The target is sirohydrochlorin cobaltochelatase from Methanomicrobia, possibly a single domain of it.

Target sequence: MEREKFGLLVVGHGSSMPYNKELIEEIAGKISRRLPDAVTRTGFMNINSPTIKDGIDSFKGTGVRKIVVFPLFLARGVHTTEDVPRLIGLKEGQKRIAYNGYDIIYADPLGPDDLIAELSCRRIKQAIEVNGS

Starting antibody Fv, numbered sequentially along each chain: VH: EVQLVESGGGLVQPGGSLRLSCAASGFTIDDYVMHWVRQAPGKGLEWVASIYSGNDEIYYADSVKGRFTISADTSKNTAYLQMNSLRAEDTAVYYCAREKTKVPFTGNLAYWGQGTLVTVSS VL: DIQMTQSPSSLSASVGDRVTITCRASQSVSSELAWYQQKPGKAPKLLIYSTSTLRSGVPSRFSGSRSGTDFTLTISSLQPEDFATYYCQQIGYSSGITLTFGQGTKVEIK

Structure prediction before any mutation:
Amino acid sequence: MEREKFGLLVVGHGSSMPYNKELIEEIAGKISRRLPDAVTRTGFMNINSPTIKDGIDSFKGTGVRKIVVFPLFLARGVHTTEDVPRLIGLKEGQKRIAYNGYDIIYADPLGPDDLIAELSCRRIKQAIEVNGS
Amino acid sequence: EVQLVESGGGLVQPGGSLRLSCAASGFTIDDYVMHWVRQAPGKGLEWVASIYSGNDEIYYADSVKGRFTISADTSKNTAYLQMNSLRAEDTAVYYCAREKTKVPFTGNLAYWGQGTLVTVSS
Amino acid sequence: DIQMTQSPSSLSASVGDRVTITCRASQSVSSELAWYQQKPGKAPKLLIYSTSTLRSGVPSRFSGSRSGTDFTLTISSLQPEDFATYYCQQIGYSSGITLTFGQGTKVEIK
């Protein structure tokens, strides 16, 4: 396997409250540590900075030619099928596009994964242990 | 508690060398971008260099490229700035700073040390 | 090459005054712009990041905004502890990562 670095843009929704941006940034940092071949940045659809455009532009000077855009959303929906693709110029159903000299690959959202169910169970048990007796 | 403590400043002749240290506590330095920022006496702030040791991303200001080397030693939780071929215009208080979040290169310098003075004089 | 020009370079004001400081980018830049406060002999302190987001613990009298290439720091009612020098700072990507500070604005007692 080639060890060429790639850009990773972790995309969040954005919100007037700070909590969404803080969550997305914290998870993006955790991903960055687990994928050392990735140059990791964030971008937001709405309200917060950096915008998705700002995020893509932040790969300038890093030498990457391929950028994976990962929508950090639980499920497929309007944001993952329409809103984020539109902001990067993808047509419906496309997963790849040339954009500003980059090869952009659009990743799937998390979806229904056993790991999400496992994490959910841990949160439920924690709530019982902390607040129940 | 996040703390940054710079050391290694002092008086040095032009053409000389110094190594600055930034000892970090309260976090693991390879999780965050670390920056060096300097301030000449009576002047404004000037960015010098940055390192994200999580993937070895390193950047320098044009004024120091080829003369300064930023590095980190995760076993000592310490960042370094090796300064070679020093000039009078490098005279400044040197601060180390950490970014606010673990996302690399958001440019939000949330934690700063006290600074260490470097004087380059004949 | 992106330059950040702060204005004014200094100003005199009284407690209770509304103070406005402008930082102009030489070209269009991202909204990742920060404001710092620095008192003599002290390290800078981050006040605002991402143009308008107050750091936790920063008083609500501070606010940040943007219009085009102009970024503004406003102190709605100046307090004695606000006499300091203020810097804007942005991150640029055109030739790799660069951080650029404005020249600073000194806020003095009238």
């Amino acid at each position: 396997m080639e060890r060429e670095k790639f850009g990773l843009l972790v995309v969040g929704h954005g919100s007037s409250m700070p909590y969404n941006k803080e969550l997305i940034e914290e998870i993006a940092g955790k991903i960055s540590r687990r994928l050392p071949d990735a140059v990791t940045r964030t971008g937001f659809m709405n309200i917060n900075s950096p915008t998705i455009k700002d995020g893509i532009d932040s790969f300038k000077g890093t030498g990457v030619r391929k950028i994976v855009v990962f929508p950090l959303f639980l499920a497929r929906g309007v944001h993952t099928t329409e809103d984020v693709p539109r902001l990067i110029g993808l047509k419906e159903g496309q997963k790849r596009i040339a954009y500003n000299g980059y090869d952009i690959i659009y990743a799937d959202p998390l979806g229904p994964d056993d790991l999400i169910a496992e994490l959910s169970c841990r949160r439920i048990k924690q709530a019982i242990e902390v607040n129940g007796s | 508690e996040v703390q940054l403590v710079e050391s290694g400043g002092g008086l040095v002749q032009p053409g000389g060398s110094l190594r600055l240290s930034c000892a970090a506590s309260g976090f693991t330095i390879d999780d965050y971008v670390m920056h060096w920022v300097r301030q000449a006496p009576g002047k404004g702030l000037e960015w010098v260099a940055s390192i994200y040791s999580g993937n070895d991303e390193i950047y320098y200001a044009d004024s120091v490229k080829g003369r300064f080397t930023i590095s980190a030693d995760t076993s000592k939780n310490t960042a370094y700035l090796q300064m070679n071929s020093l000039r009078a215009e490098d005279t400044a208080v040197y601060y180390c700073a950490r970014e606010k979040t673990k996302v690399p290169f958001t440019g939000n310098l949330a934690y700063w040390g006290q600074g260490t003075l470097v004087t380059v004089s004949s | 090459d992106i330059q950040m020009t702060q204005s004014p370079s200094s100003l005199s004001a009284s407690v209770g005054d509304r103070v406005t400081i402008t930082c102009r980018a030489s070209q269009s830049v991202s909204s990742e712009l920060a404001w710092y406060q620095q008192k003599p002999g002290k390290a800078p302190k981050l006040l605002i990041y991402s143009t308008s987001t107050l750091r936790s613990g920063v008083p609500s009298r501070f606010s940040g905004s943007r219009s085009g290439t102009d970024f503004t720091l406003t102190i709605s009612s100046l307090q004695p502890e606000d006499f300091a020098t203020y810097y804007c700072q942005q991150i640029g990507y055109s030739s790799g990562i660069t951080l650029t500070f404005g020249q600073g604005t000194k806020v003095e007692i009238k």

All structures here are modeled, so every effect on binding is a prediction, not a measurement.

## Mutant 1

How does VH N55S/T101S with VL G96S compare with the starting parent?

It ranks worse, and the model cannot place it reliably. In the parent, VH N55 in CDR-H2 hydrogen-bonds to the backbone of target A38, while its own backbone bonds to target K5. VH T101 rests on target E25, and VL G96 grazes target K60 and G61. Serine may be too short to reach A38, but no edit is isolated.

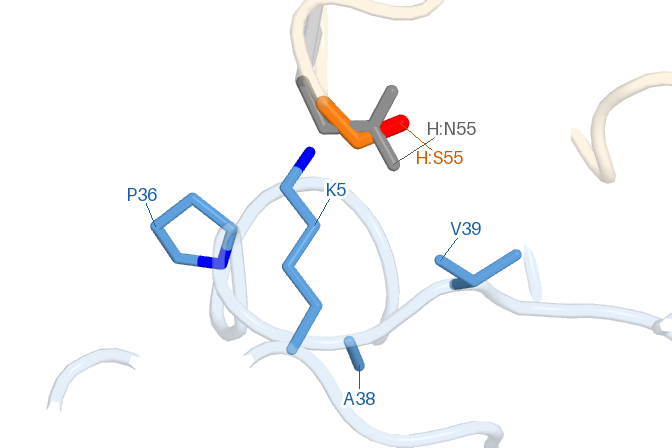
VH N55S, overlaid on the parent's pose near target K5, P36 and A38, with the old side chain gray, the new one orange and target residues blue. These views use one predicted model apiece and draw its polar contacts as dashes; some don't hold up in repeat predictions, and the text doesn't count them.

## Mutant 2

What follows from VL E32W/S95G?

Predicted binding is sharply reduced, with no dependable pose. VL E32 in CDR-L1 forms a salt bridge with target K21 and lies against target S49 and P50, whereas VL S95 has no steady contact. Replacing the charged partner of K21 with a bulky, neutral ring is the likelier cause.

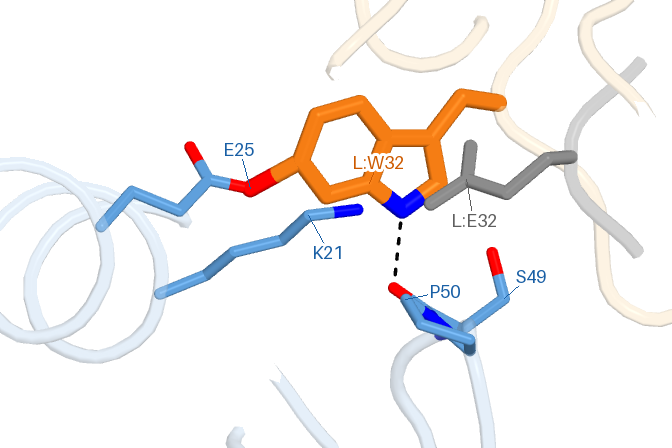
VL E32W beside target K21, E25, S49 and P50.

## Mutant 3

How does VH Y59N/P104G with VL Y93L fare?

The calculation strongly disfavors it and leaves its placement uncertain. VL Y93 had rested on target S58, while both VH residues touched the target only lightly. Proline restricts the backbone, so losing it might change the shape of CDR-H3, though the contacts single out no cause.

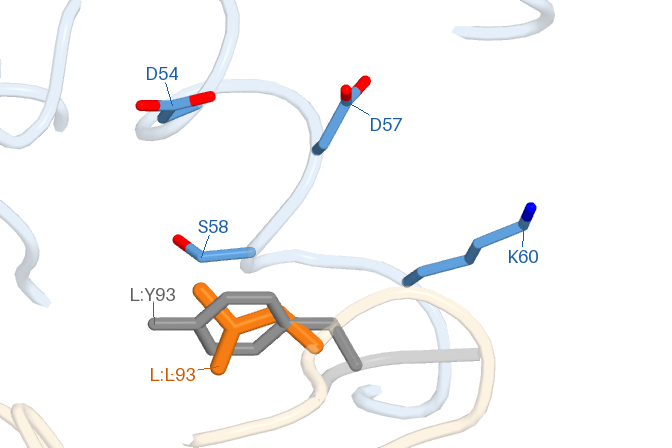
VL Y93L, overlaid on the parent's pose near target D54, D57, S58 and K60.

## Mutant 4

What does the model make of VH N55R/Y59L with VL G96L?

It rates this mutant much less likely to bind and finds no convincing pose. Arginine replaces the compact amide that bonds to target A38, bringing positive charge toward target K5. That is a plausible mismatch, although the two leucines, both at lightly touching positions, could contribute.

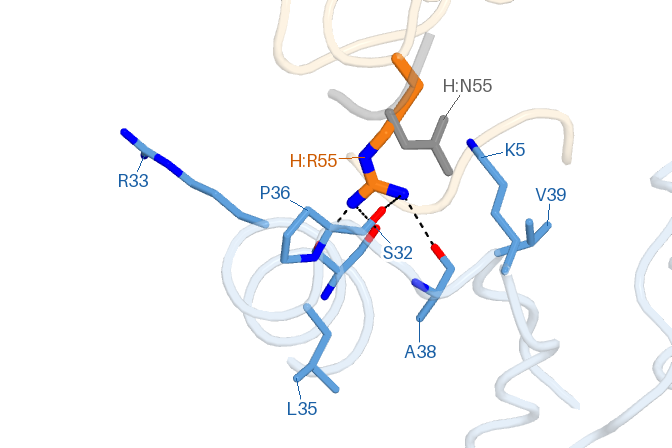
VH N55R among target K5, R33, P36 and A38.

## Mutant 5

What happens with VH N55W and VL Y93W?

The pair is predicted to bind far worse, and its pose is unresolved. Tryptophan is unlikely to reproduce the bond from VH N55 to the target backbone. The other edit enlarges the ring beside target S58, so the effects cannot be separated.

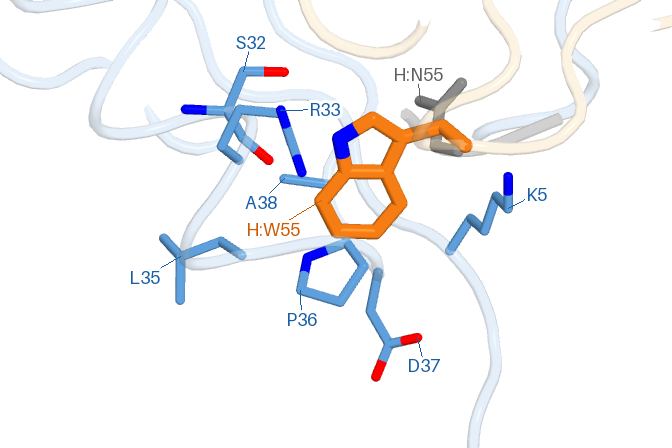
VH N55W, overlaid on the parent's pose near target K5, P36 and A38.

## Mutant 6

Where does VL S31Q/Y93E rank?

It ranks far worse, without a trustworthy pose. VL S31 bonds to target S49 through its backbone, which glutamine could in principle still do. At VL 93, glutamate puts negative charge near target D54 and D57, so repulsion is one possible explanation.

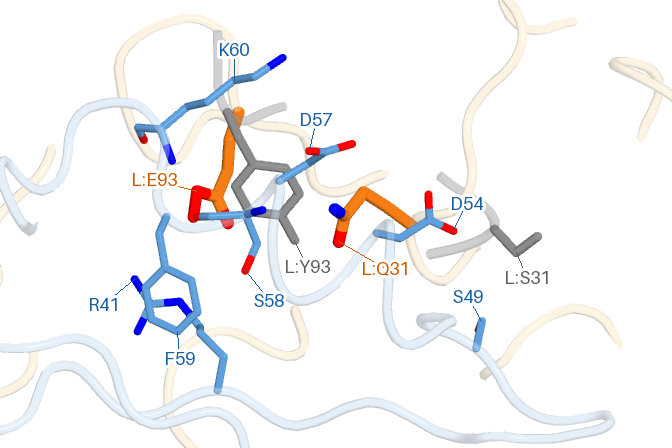
VL S31Q/Y93E with target S49, D54, D57 and S58.

## Mutant 7

What is the effect of VH G54I/K102L?

Predicted binding is improved, and this mutant becomes the parent. In CDR-H2, VH G54 hardly reached target R33 and P36, but isoleucine packs against both. In CDR-H3, VH K102 sat near the like charge of target K30, whereas leucine lies on the helix at target G29. VH V103 also gains contact with target A28, though VL E32 now approaches the like charge of target E25. Added packing and relief of repulsion could both contribute.

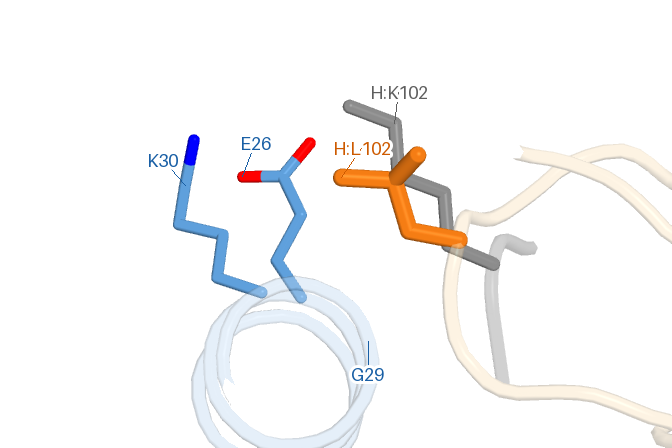
VH K102L beside target E26, G29 and K30.

## Mutant 8

How does VH P104V with VL S30N/I97P perform?

It is strongly disfavored by the calculation. VH P104 in this parent packs against target strand residue T40, which valine only brushes. Both VL positions keep their faint contacts, and VL G96 even gains a backbone hydrogen bond to target K60. Removing one proline and adding another may disturb the loops, but the contacts do not account for so large a drop.

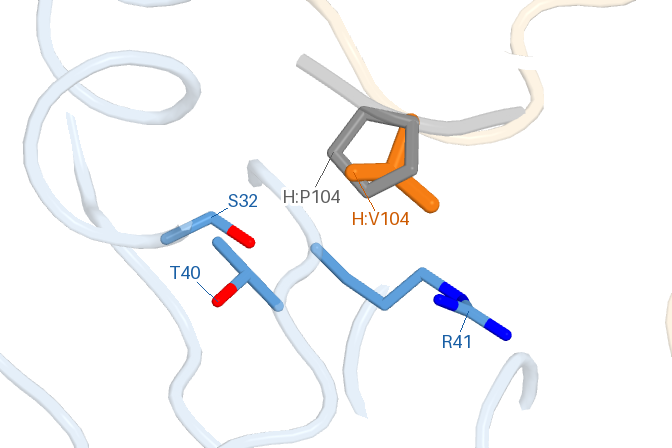
VH P104V near target S32, T40 and R41.

## Mutant 9

What does VH T101S do on its own?

It is predicted to bind better and is carried forward. Threonine only skims target E25 in the parent, while serine hydrogen-bonds to it. Losing the methyl group probably lets the hydroxyl turn toward the carboxylate. This edit also appeared in mutant 1, a reminder that a combination says little about each member.

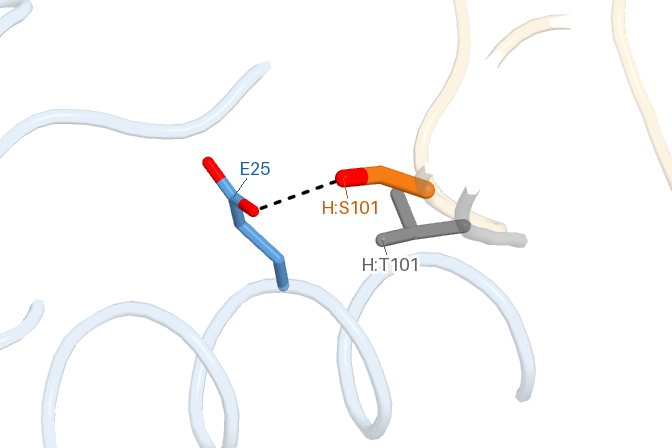
VH T101S next to target E25.

## Mutant 10

What comes of VH S101G/L102Y/P104V?

By the model, it is much less likely to bind. Glycine loses the hydrogen bond to target E25 and valine loses target T40, while tyrosine covers target E26 and G29 as leucine did. The packing of VH V103 on target A28 and VH F105 on target R41 also goes, as does a bond from VL E32 to target S49. New salt bridges, VH D30 to target R33 and VH K100 to target E22, apparently cannot offset the loosening of CDR-H3.

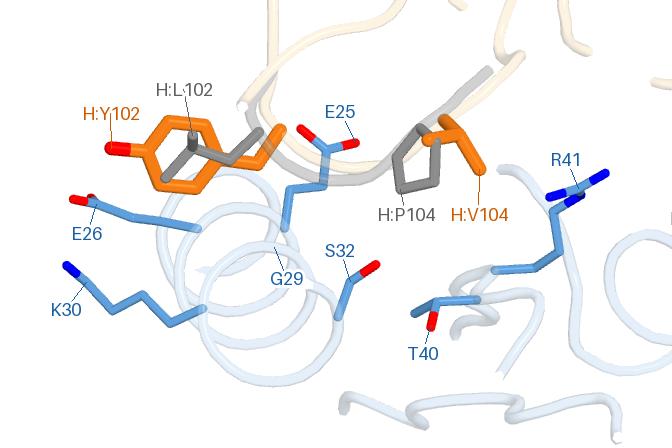
VH L102Y/P104V with target E26, G29, T40 and R41.

## Mutant 11

How is VH I29V/F105Y with VL Y93S judged?

The calculation favors it, making it the new parent. Neither residue at VH 29 contacts the target steadily, and VH Y105 packs on target R41 as phenylalanine did. VL S93 gives up the contact with target S58. These contacts do not explain the gain, but they suggest that the VL 93 ring is dispensable.

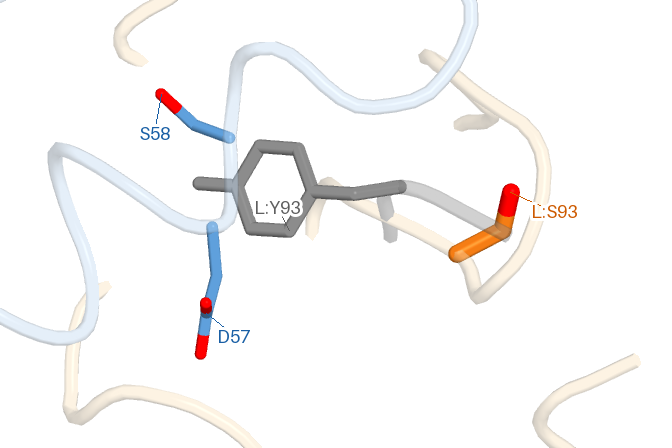
VL Y93S near target D57 and S58.

## Mutant 12

What does VL S50F do to predicted binding?

It reduces it greatly. In CDR-L2, serine lightly touches target K21 and S49, while phenylalanine presses on target P50 and D54. Meanwhile, VL E32 loses its hydrogen bond to target S49 and its packing on P50. The ring seems to displace a more valuable neighbor.

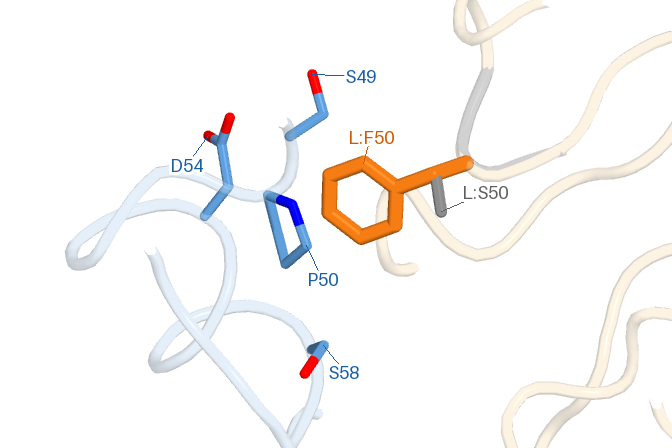
VL S50F, with the parent overlaid on the mutant's pose near target S49, P50 and D54.

## Mutant 13

How does VH Y52N compare with the parent?

This single edit ranks far worse. Tyrosine hydrogen-bonds to S32 on the target helix, whereas asparagine makes no steady contact, presumably because it is too short. Packing gained between VH P104 and target T40 does not compensate.

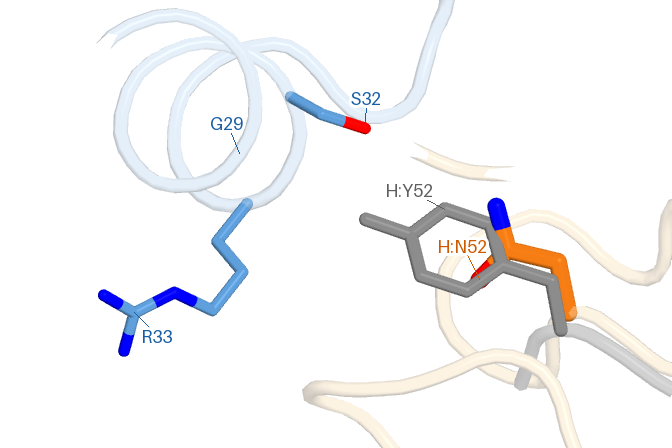
VH Y52N near target G29, S32 and R33.

## Mutant 14

What results from VH Y52F/N55R with VL S31G?

The mutant is predicted to bind much worse and has no reliable pose. Phenylalanine lacks the hydroxyl that bonds to target S32, and arginine replaces an asparagine that engages target K5, P36 and A38. VL S31 had only a slight contact with target S49, so the CDR-H2 edits are the likelier causes.

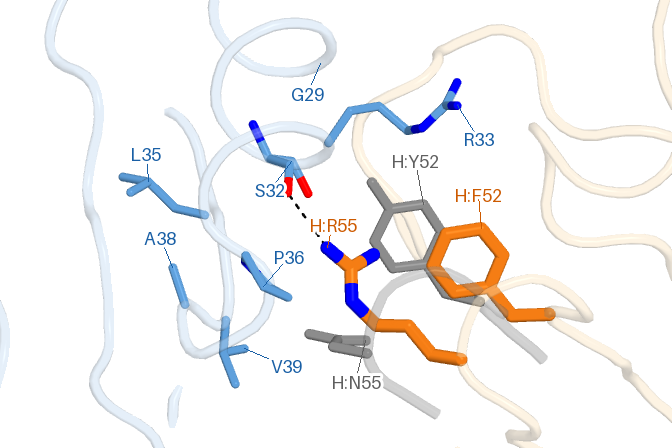
VH Y52F/N55R with target S32, R33, P36 and A38.

## The best design and what the target prefers

Mutant 11 is the best overall, carrying VH I29V/G54I/T101S/K102L/F105Y and VL Y93S. It ranks far better than the start, and its interface is modeled with confidence.

Its sequence: VH: EVQLVESGGGLVQPGGSLRLSCAASGFTVDDYVMHWVRQAPGKGLEWVASIYSINDEIYYADSVKGRFTISADTSKNTAYLQMNSLRAEDTAVYYCAREKSLVPYTGNLAYWGQGTLVTVSS VL: DIQMTQSPSSLSASVGDRVTITCRASQSVSSELAWYQQKPGKAPKLLIYSTSTLRSGVPSRFSGSRSGTDFTLTISSLQPEDFATYYCQQIGSSSGITLTFGQGTKVEIK

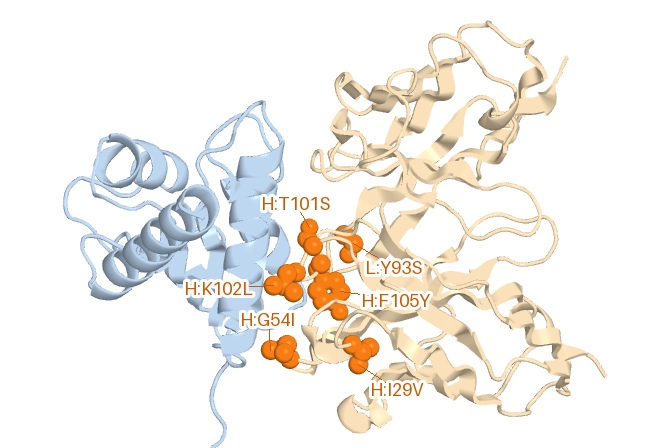
The final complex, with the target pale blue, the binder pale orange and side chains that differ from the start as orange spheres.

Along the target helix, the predictions favor serine at VH 101 for target E25 and tyrosine at VH 52 for target S32, each supported by a single edit. They also favor aliphatic side chains at VH 54, against target R33 and P36, and VH 102, against target G29 and K30, though these were introduced together.

VH V103 bridges the target's helix and strand, and an aromatic ring at VH 105 lies on target R41. Acidic residues meet the target's positive charges: VH D31 pairs with R33, VH E57 with R41 and VL E32 with K21. VH N55 holds the backbone of target A38. Every mutant replacing VH N55 or P104 ranks worse, so both look worth keeping, although neither was changed alone.

The predictions argue against a bulky ring at VL 50 and a short side chain at VH 52. More tentatively, they discourage positive charge beside target K30 and giving up the acid at VL 32. Extra contacts appear to be of little use when they cost these existing ones.